# Nanobody interface changes against an L7ae-like ribosomal protein

This site asks a binder to handle opposite charges and nonpolar surface within a small area. Its helices carry arginine and lysine close to a proline, an isoleucine and acidic side chains, while nearby loops expose polar backbone. Covering these groups displaces water, and the binder has to repay that cost with contacts of its own.

The target is the 50S ribosomal protein L7ae-like protein from Eubacteriaceae, and the binder is a 116-residue nanobody. All structures and binding outcomes here are computed, and none is measured.

Target sequence: MLKSFDANTIVVGTRQTVKMIKKDKVSRVYIAKDCDEPIQQRIANLCEEHGIEIEQVDTMEELGEAAGIERKTAAVAKLK

Starting nanobody: EVQLVESGGGLVQAGGSLRLSCAASGSTISDDDVGWYRQAPGKQRVVVASIYDGGEIHYSNSVKGRFTISRDNAKNTVYLQMNSLKPEDTAVYYCWLVDDPDNAYWGQGTQVTVSS

The two are predicted to dock like this:
């Protein structure tokens, strides 16, 4: 079971995750298993390219709840 | 509401060309990630080409050099130019769009059949 993140240590969503990866500010990425293929493909490719470890989470709803938002999300990035 | 409508599919001989179009409404494609996936009979849907919100383009290795993805922001339309078509390109081609809060939208698909 995924525990809640400290809001000050993460960014939420695919766009912010990609942005922070490219800035070399990400230590780990969490991605929802049920997100759509284009999101999974983009995140997986970038994480492989940048040597970032990915952790899978069962659903976008669980990941959104853990991130402390009122919406589902496909990705959360843990900042360095 | 976001809607995507594909067109341009059909039957073509190997070595031929087709151009697919995907007209978007309810969203501005220049602000979103857009692209094409395809699904051959009995197989999983796989990536063909993508344009990300920053303009960066990616192709699968199987189509690189033969297919070109583009967009016309004024017409809110995404294109896939398919050249040097092969029988293994036969599939239903789906246009997709992902917006900022990670909502994904898919078109109904257009059939491409490449005969030998």
């Amino acid at each position: 079971m995924l525990k809640s993140f400290d809001a000050n240590t993460i960014v939420v969503g695919t766009r912010q995750t990609v942005k922070m990866i490219k800035k070399d500010k990400v230590s780990r990425v969490y991605i929802a298993k049920d997100c759509d293929e284009p999101i999974q493909q983009r995140i997986a490719n970038l994480c492989e390219e940048h040597g970032i470890e990915i952790e899978q989470v069962d659903t976008m709803e669980e990941l959104g709840e853990a991130a402390g938002i009122e919406r589902k999300t496909a990705a959360v990035a843990k900042l360095k | 509401e976001v809607q995507l409508v594909e067109s341009g599919g059909g039957l073509v001989q190997a070595g031929g060309s087709l151009r697919l179009s995907c007209a978007a409404s309810g969203s501005t494609i220049s602000d979103d990630d857009v692209g094409w996936y395809r699904q051959a009979p009995g197989k999983q849907r796989v990536v063909v080409a993508s344009i990300y919100d920053g303009g960066e383009i990616h192709y699968s290795n199987s189509v690189k050099g033969r297919f070109t993805i583009s967009r016309d922001n004024a017409k809110n339309t995404v294109y896939l130019q398919m050249n040097s078509l092969k029988p293994e390109d036969t599939a239903v081609y789906y246009c997709w769009l992902v917006d900022d809060p990670d909502n994904a939208y898919w078109g109904q698909g257009t059939q491409v059949t490449v005969s030998s």

Numbering runs sequentially along each chain, without an antibody scheme. Every change is in the binder, and each mutant is built from and compared with the reference, meaning the best design so far.

In the starting model, the binder's CDR1 and CDR2 loops face target R15, K22 and R42. CDR3 reaches target T14, I39 and A74, and joins the framework in covering target D36, E37 and P38.

## D53E/V98W

Binder D53 in CDR2 forms salt bridges with target R15 and R42, while V98 in CDR3 rests against target I39 and makes a backbone hydrogen bond to R15. The D53E/V98W change is predicted to hurt binding severely. The mutant has no reliable modelled placement. Tryptophan may be too large for the space beside I39, but its effect cannot be separated from that of the longer acid at 53.

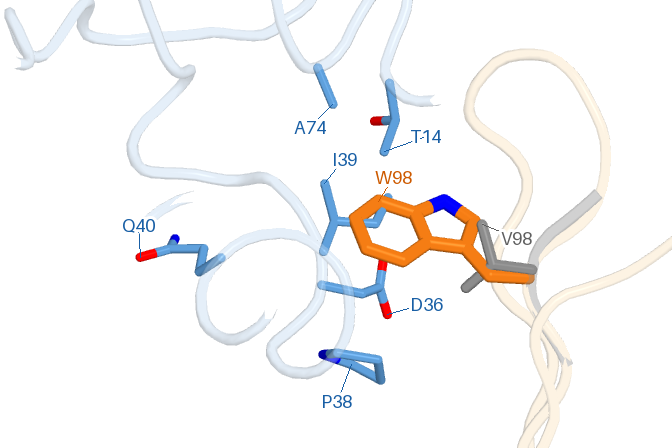
V98W laid onto the reference pose near target D36, P38 and I39, with the old side chain gray, the new one orange and target residues blue. Here and below, any dashes link polar atoms that lie close in one sampled model; some don't hold up in repeat predictions, and the text doesn't count them.

## D99G

Binder D99 in CDR3 only grazes target R15. Looking at D99G, the computed binding verdict is strongly unfavorable. Glycine also grazes R15, and binder E56 gains a salt bridge to target R42. However, binder D33 loses its bridge to R42, and D53 and D102 lose their packing against target R15 and I39, respectively. Such scattered effects suggest that D99 helps set the loop's shape.

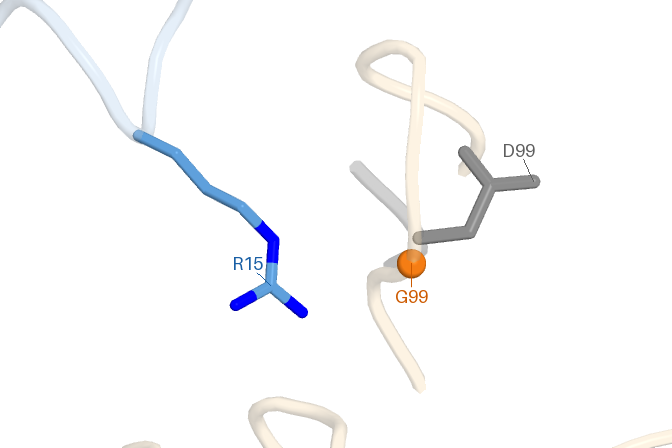
D99G beside target R15.

## D53Y

Binder D53 lies against target R15 and pairs its charge with R15 and R42. The D53Y mutation boosts predicted affinity for the target, and the mutant becomes the reference. Tyrosine keeps the packing on R15 without the salt bridges. Binder D32 and D33 lose their bridges too, while E56 gains one to R42. An aromatic ring can lie well against arginine and costs less to dehydrate than a carboxylate, which may outweigh the lost ion pairs.

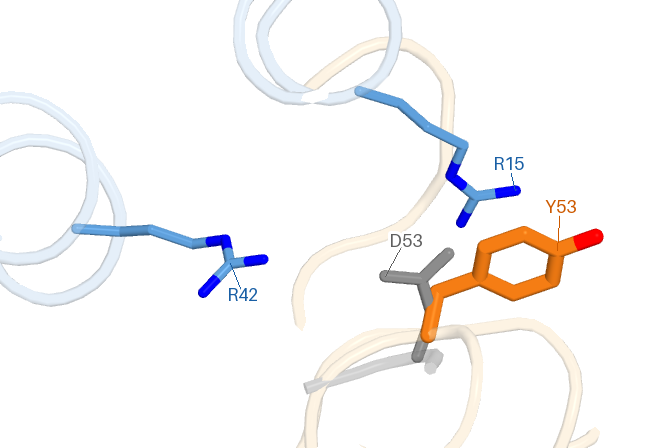
D53Y with target R15 and R42.

## D31E

Binder D31 in CDR1 makes a backbone hydrogen bond to target R15. The D31E mutant is expected to bind the target about as well as the reference does, and is not kept. The hydrogen bond persists, probably because a backbone contact depends little on side-chain length.

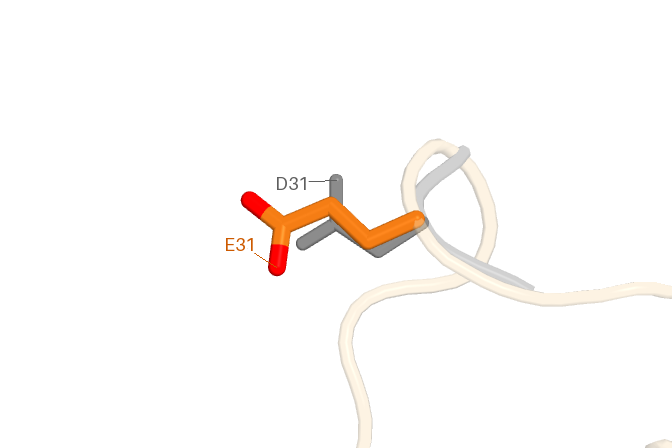
D31E, with no target residue near enough to draw.

## D32N/I57L

Binder D32 in CDR1 now only brushes target R15, and I57 in CDR2 has no lasting target contact. Grafting D32N/I57L onto the reference improves its modelled grip on the target, so both changes join D53Y. N32 remains marginal to the interface and L57 stays out of it. The contacts do not explain the gain, and neither change can be credited alone.

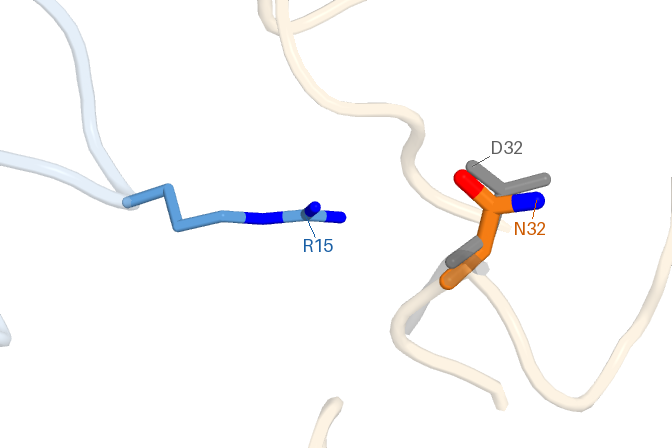
D32N beside target R15.

## D33F/Y52E

Binder D33 in CDR1 scarcely reaches target R42, whereas Y52 in CDR2 packs against it. If we introduce D33F/Y52E, the prediction is much looser binding. F33 lies against R42 and E52 bridges to target K22 and R42. Other contacts appear, but binder E56 loses its bridge to R42, and D100 and D102 lose packing against target R15 and I39. The new acid may compete with E56, although either change could be responsible.

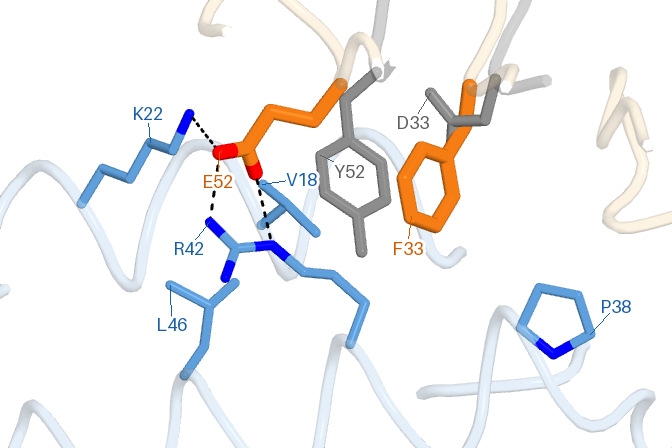
D33F/Y52E among target V18, K22, P38, R42 and L46.

## N32H

Binder N32 makes only glancing contact with target R15. The N32H change hurts predicted binding, so asparagine stays. Histidine touches R15 just as lightly, and the contacts offer no reason for the difference.

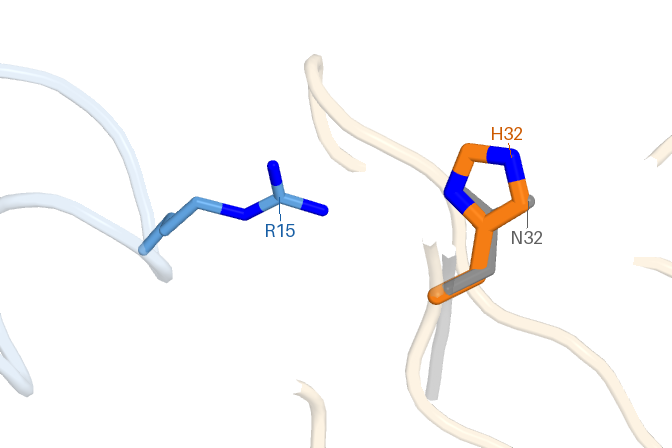
N32H beside target R15.

## D99Y

Binder D99 sits at the edge of contact with target R15. For D99Y, the predicted binding verdict is strongly unfavorable. Tyrosine finds no steady partner, and its neighbors' contacts shift. Binder D100 loses its packing and salt bridge with R15, P101 picks up target T14 and R15, and D102 trades packing on T14 for target T73. Together with the glycine result, this suggests that aspartate at 99 organizes CDR3.

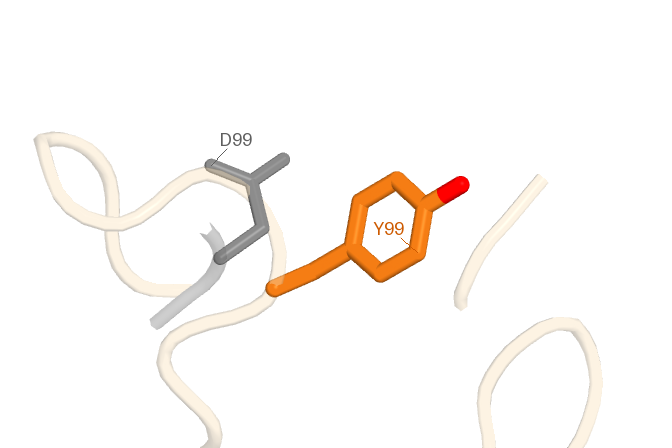
D99Y, with no target residue within drawing distance.

## D102P

Binder D102 in CDR3 hydrogen bonds to the backbone of target T14 and A74 and to the T14 side chain, while nestling against T14, I39 and A74. The D102P mutation severely compromises computed affinity for the target. Proline keeps only the I39 contact. Binder W106 also loses its hydrogen bond to target D36, although A104 gains a backbone one there. The likely cause is the missing carboxylate, since proline's ring cannot accept hydrogen bonds.

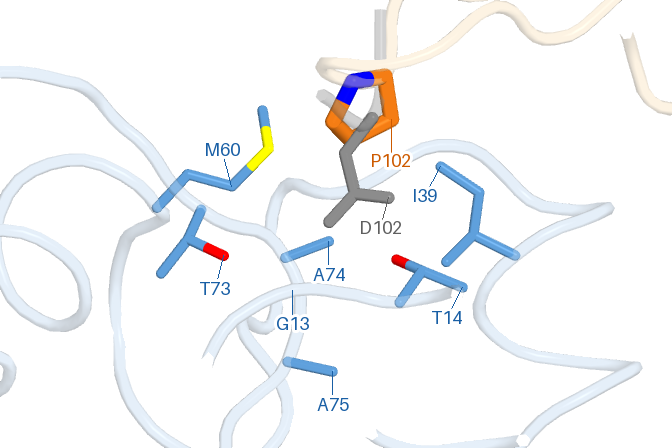
D102P near target T14, I39, T73 and A74.

## P101K

Binder P101 in CDR3 lightly touches target R71 and K72. The P101K mutant is predicted to bind the target more avidly than the reference, and replaces it, carrying D32N/D53Y/I57L along. Lysine only skims R71, and binder D100 loses its salt bridge to target R15. No new contact accounts for the gain, though removing proline may let the backbone next to D102 settle more comfortably.

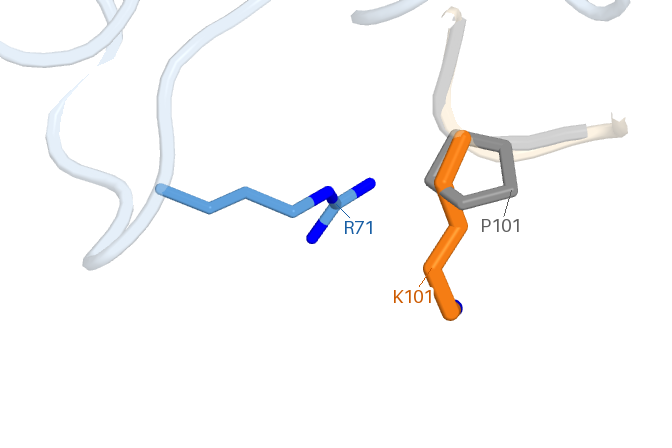
P101K beside target R71.

## D102A

In this reference, binder D102 hydrogen bonds to the side chains of target T14 and T73 and the backbone of T14 and A74. Grafting D102A onto the reference greatly loosens its predicted grip. Alanine hardly reaches target I39 and A74, and binder W106 again loses its hydrogen bond to target D36. Alanine lacks proline's backbone constraint, so the loss of the polar network is the likelier explanation for both.

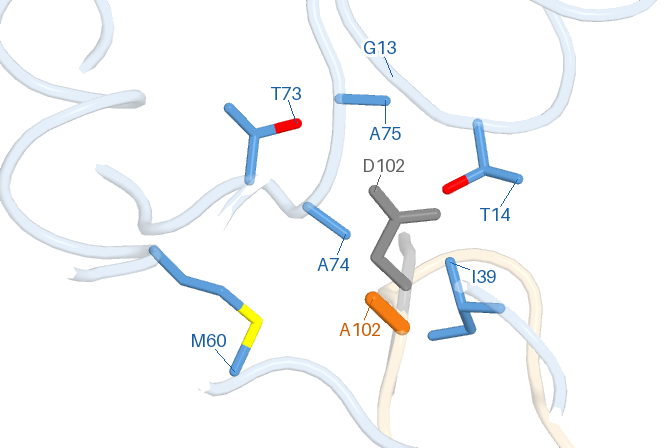
D102A near target T14, I39, T73 and A74.

## D102Y

Binder D102 fits among target T14, I39, T73 and A74. If we introduce D102Y, we expect far looser binding. No dependable bound arrangement emerges. Tyrosine is probably too long to put its hydroxyl where the carboxylate sits.

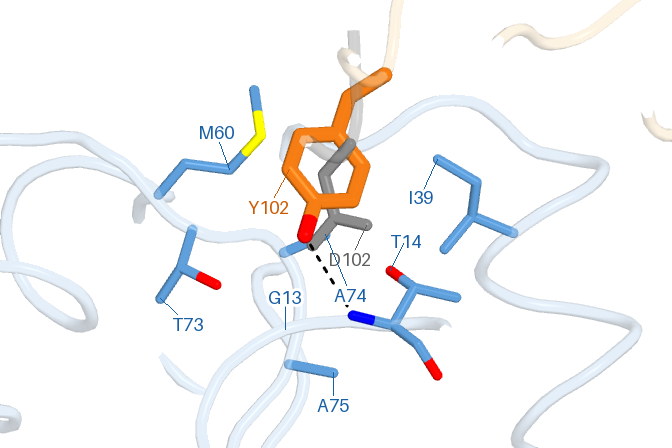
D102Y with target T14, I39, M60, T73 and A74.

## Y52Q/N103D

Binder Y52 leans on target R42, and N103 in CDR3 has no consistent target contact. The Y52Q/N103D change hurts modelled binding badly. Q52 packs against R42 and hydrogen bonds to it, D103 just reaches target K72, and binder D33 replaces E56 as the salt-bridge partner of R42. Both mutants lacking Y52 lose that E56 bridge, so the ring may help position the arginine. Neither tests position 52 alone.

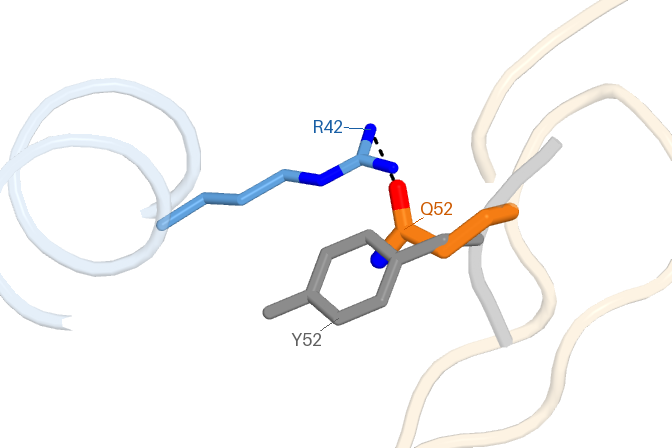
Y52Q beside target R42.

## W96I/K101D

In CDR3, binder W96 covers target P38 and K101 grazes target R71. Looking at W96I/K101D, the computed verdict on binding is strongly unfavorable. I96 still meets P38, and D101 packs and forms a salt bridge with R71. Binder D33 and D100 gain bridges too, but E56 loses its bridge to target R42, and framework Y37 loses its hydrogen bond and packing with target E37. The large tryptophan ring may support this framework patch, although the charge reversal could also contribute.

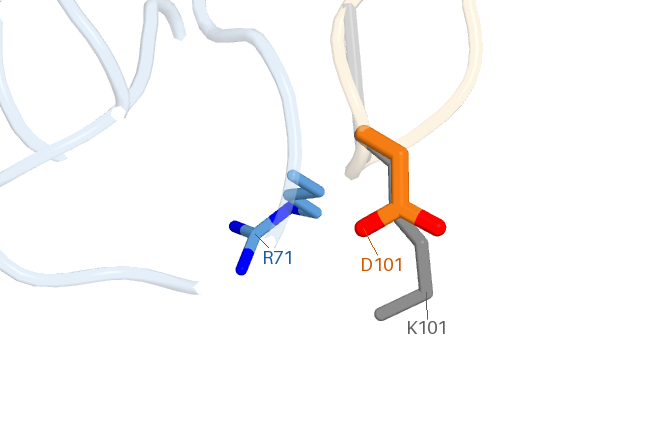
K101D beside target R71.

## V98I

Binder V98 sits against target I39. The V98I mutation leaves predicted affinity about where it is, and valine is retained. Isoleucine reaches target P38 as well as I39, and binder D33 gains a salt bridge to target R42. The position seems to have room for an extra carbon without benefiting from it.

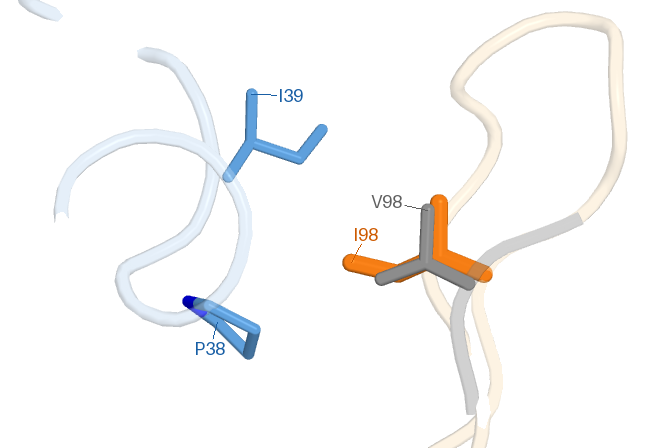
V98I with target P38 and I39.

## K101W/D102Y

Binder K101 has little contact with target R71, while D102 hydrogen bonds to target T14, T73 and A74. The K101W/D102Y mutant is expected to bind far less avidly than the reference. It cannot be placed on the target with confidence. D102Y alone behaves this way, so the result says little about tryptophan at 101 except that it brings no rescue.

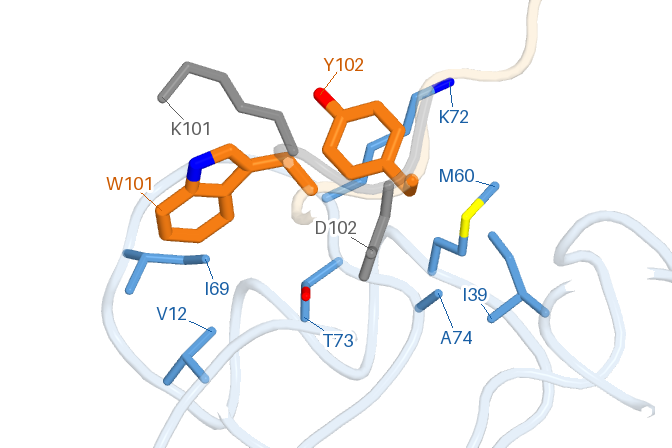
K101W/D102Y near target I39, M60, K72, T73 and A74.

## D102L

Binder D102 combines its hydrogen bonds with packing against target T14, I39 and A74. Grafting D102L onto the reference sharply loosens its computed grip. The model gives no trustworthy complex to inspect. Leucine branches much as aspartate does but is nonpolar, which suggests that a similar shape is not enough here.

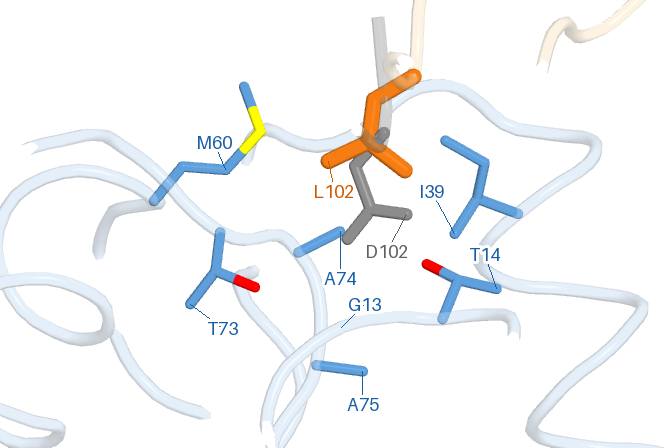
D102L near target T14, I39, T73 and A74.

## D32N/D53Y/I57L/P101K

The best design overall carries D32N/D53Y/I57L/P101K. It is predicted to bind far better than the starting nanobody, and its interface is modelled with confidence.

Final sequence: EVQLVESGGGLVQAGGSLRLSCAASGSTISDNDVGWYRQAPGKQRVVVASIYYGGELHYSNSVKGRFTISRDNAKNTVYLQMNSLKPEDTAVYYCWLVDDKDNAYWGQGTQVTVSS

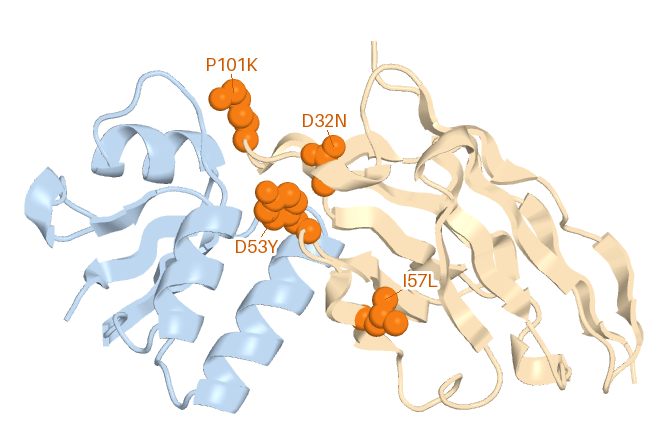
The whole final complex, with the target pale blue, the binder pale orange and the side chains that differ from the start as orange spheres.

The predictions most clearly favor aspartate at binder position 102, where a short carboxylate can accept hydrogen bonds from target T14, T73 and A74. Proline, alanine, tyrosine and leucine are all strongly disfavored there. Nearby, the predictions prefer D99 to glycine or tyrosine and K101 to proline, probably for reasons of loop shape.

Against the target's basic patch, they favor aromatic packing alongside an acid: binder Y53 on target R15, Y52 on R42, and E56 bridging K22 and R42. The evidence is direct for Y53, comes from paired changes for Y52, and is structural only for E56. Binder N32 and L57 are favored as a pair, with asparagine preferred to histidine at 32, while position 31 accepts either acid.

Over target P38 and I39, the favored arrangement is binder W96 with valine or isoleucine at 98. Framework Y37, R45, V47 and W106, never varied here, cover the stretch from target D36 to Q41. Shrinking W96 or placing tryptophan at 98 looks risky, though each is tested only alongside another change. Avoid adding salt bridges at the expense of existing packing or CDR3 geometry, since several mutants gain ion pairs and still lose much of their predicted binding.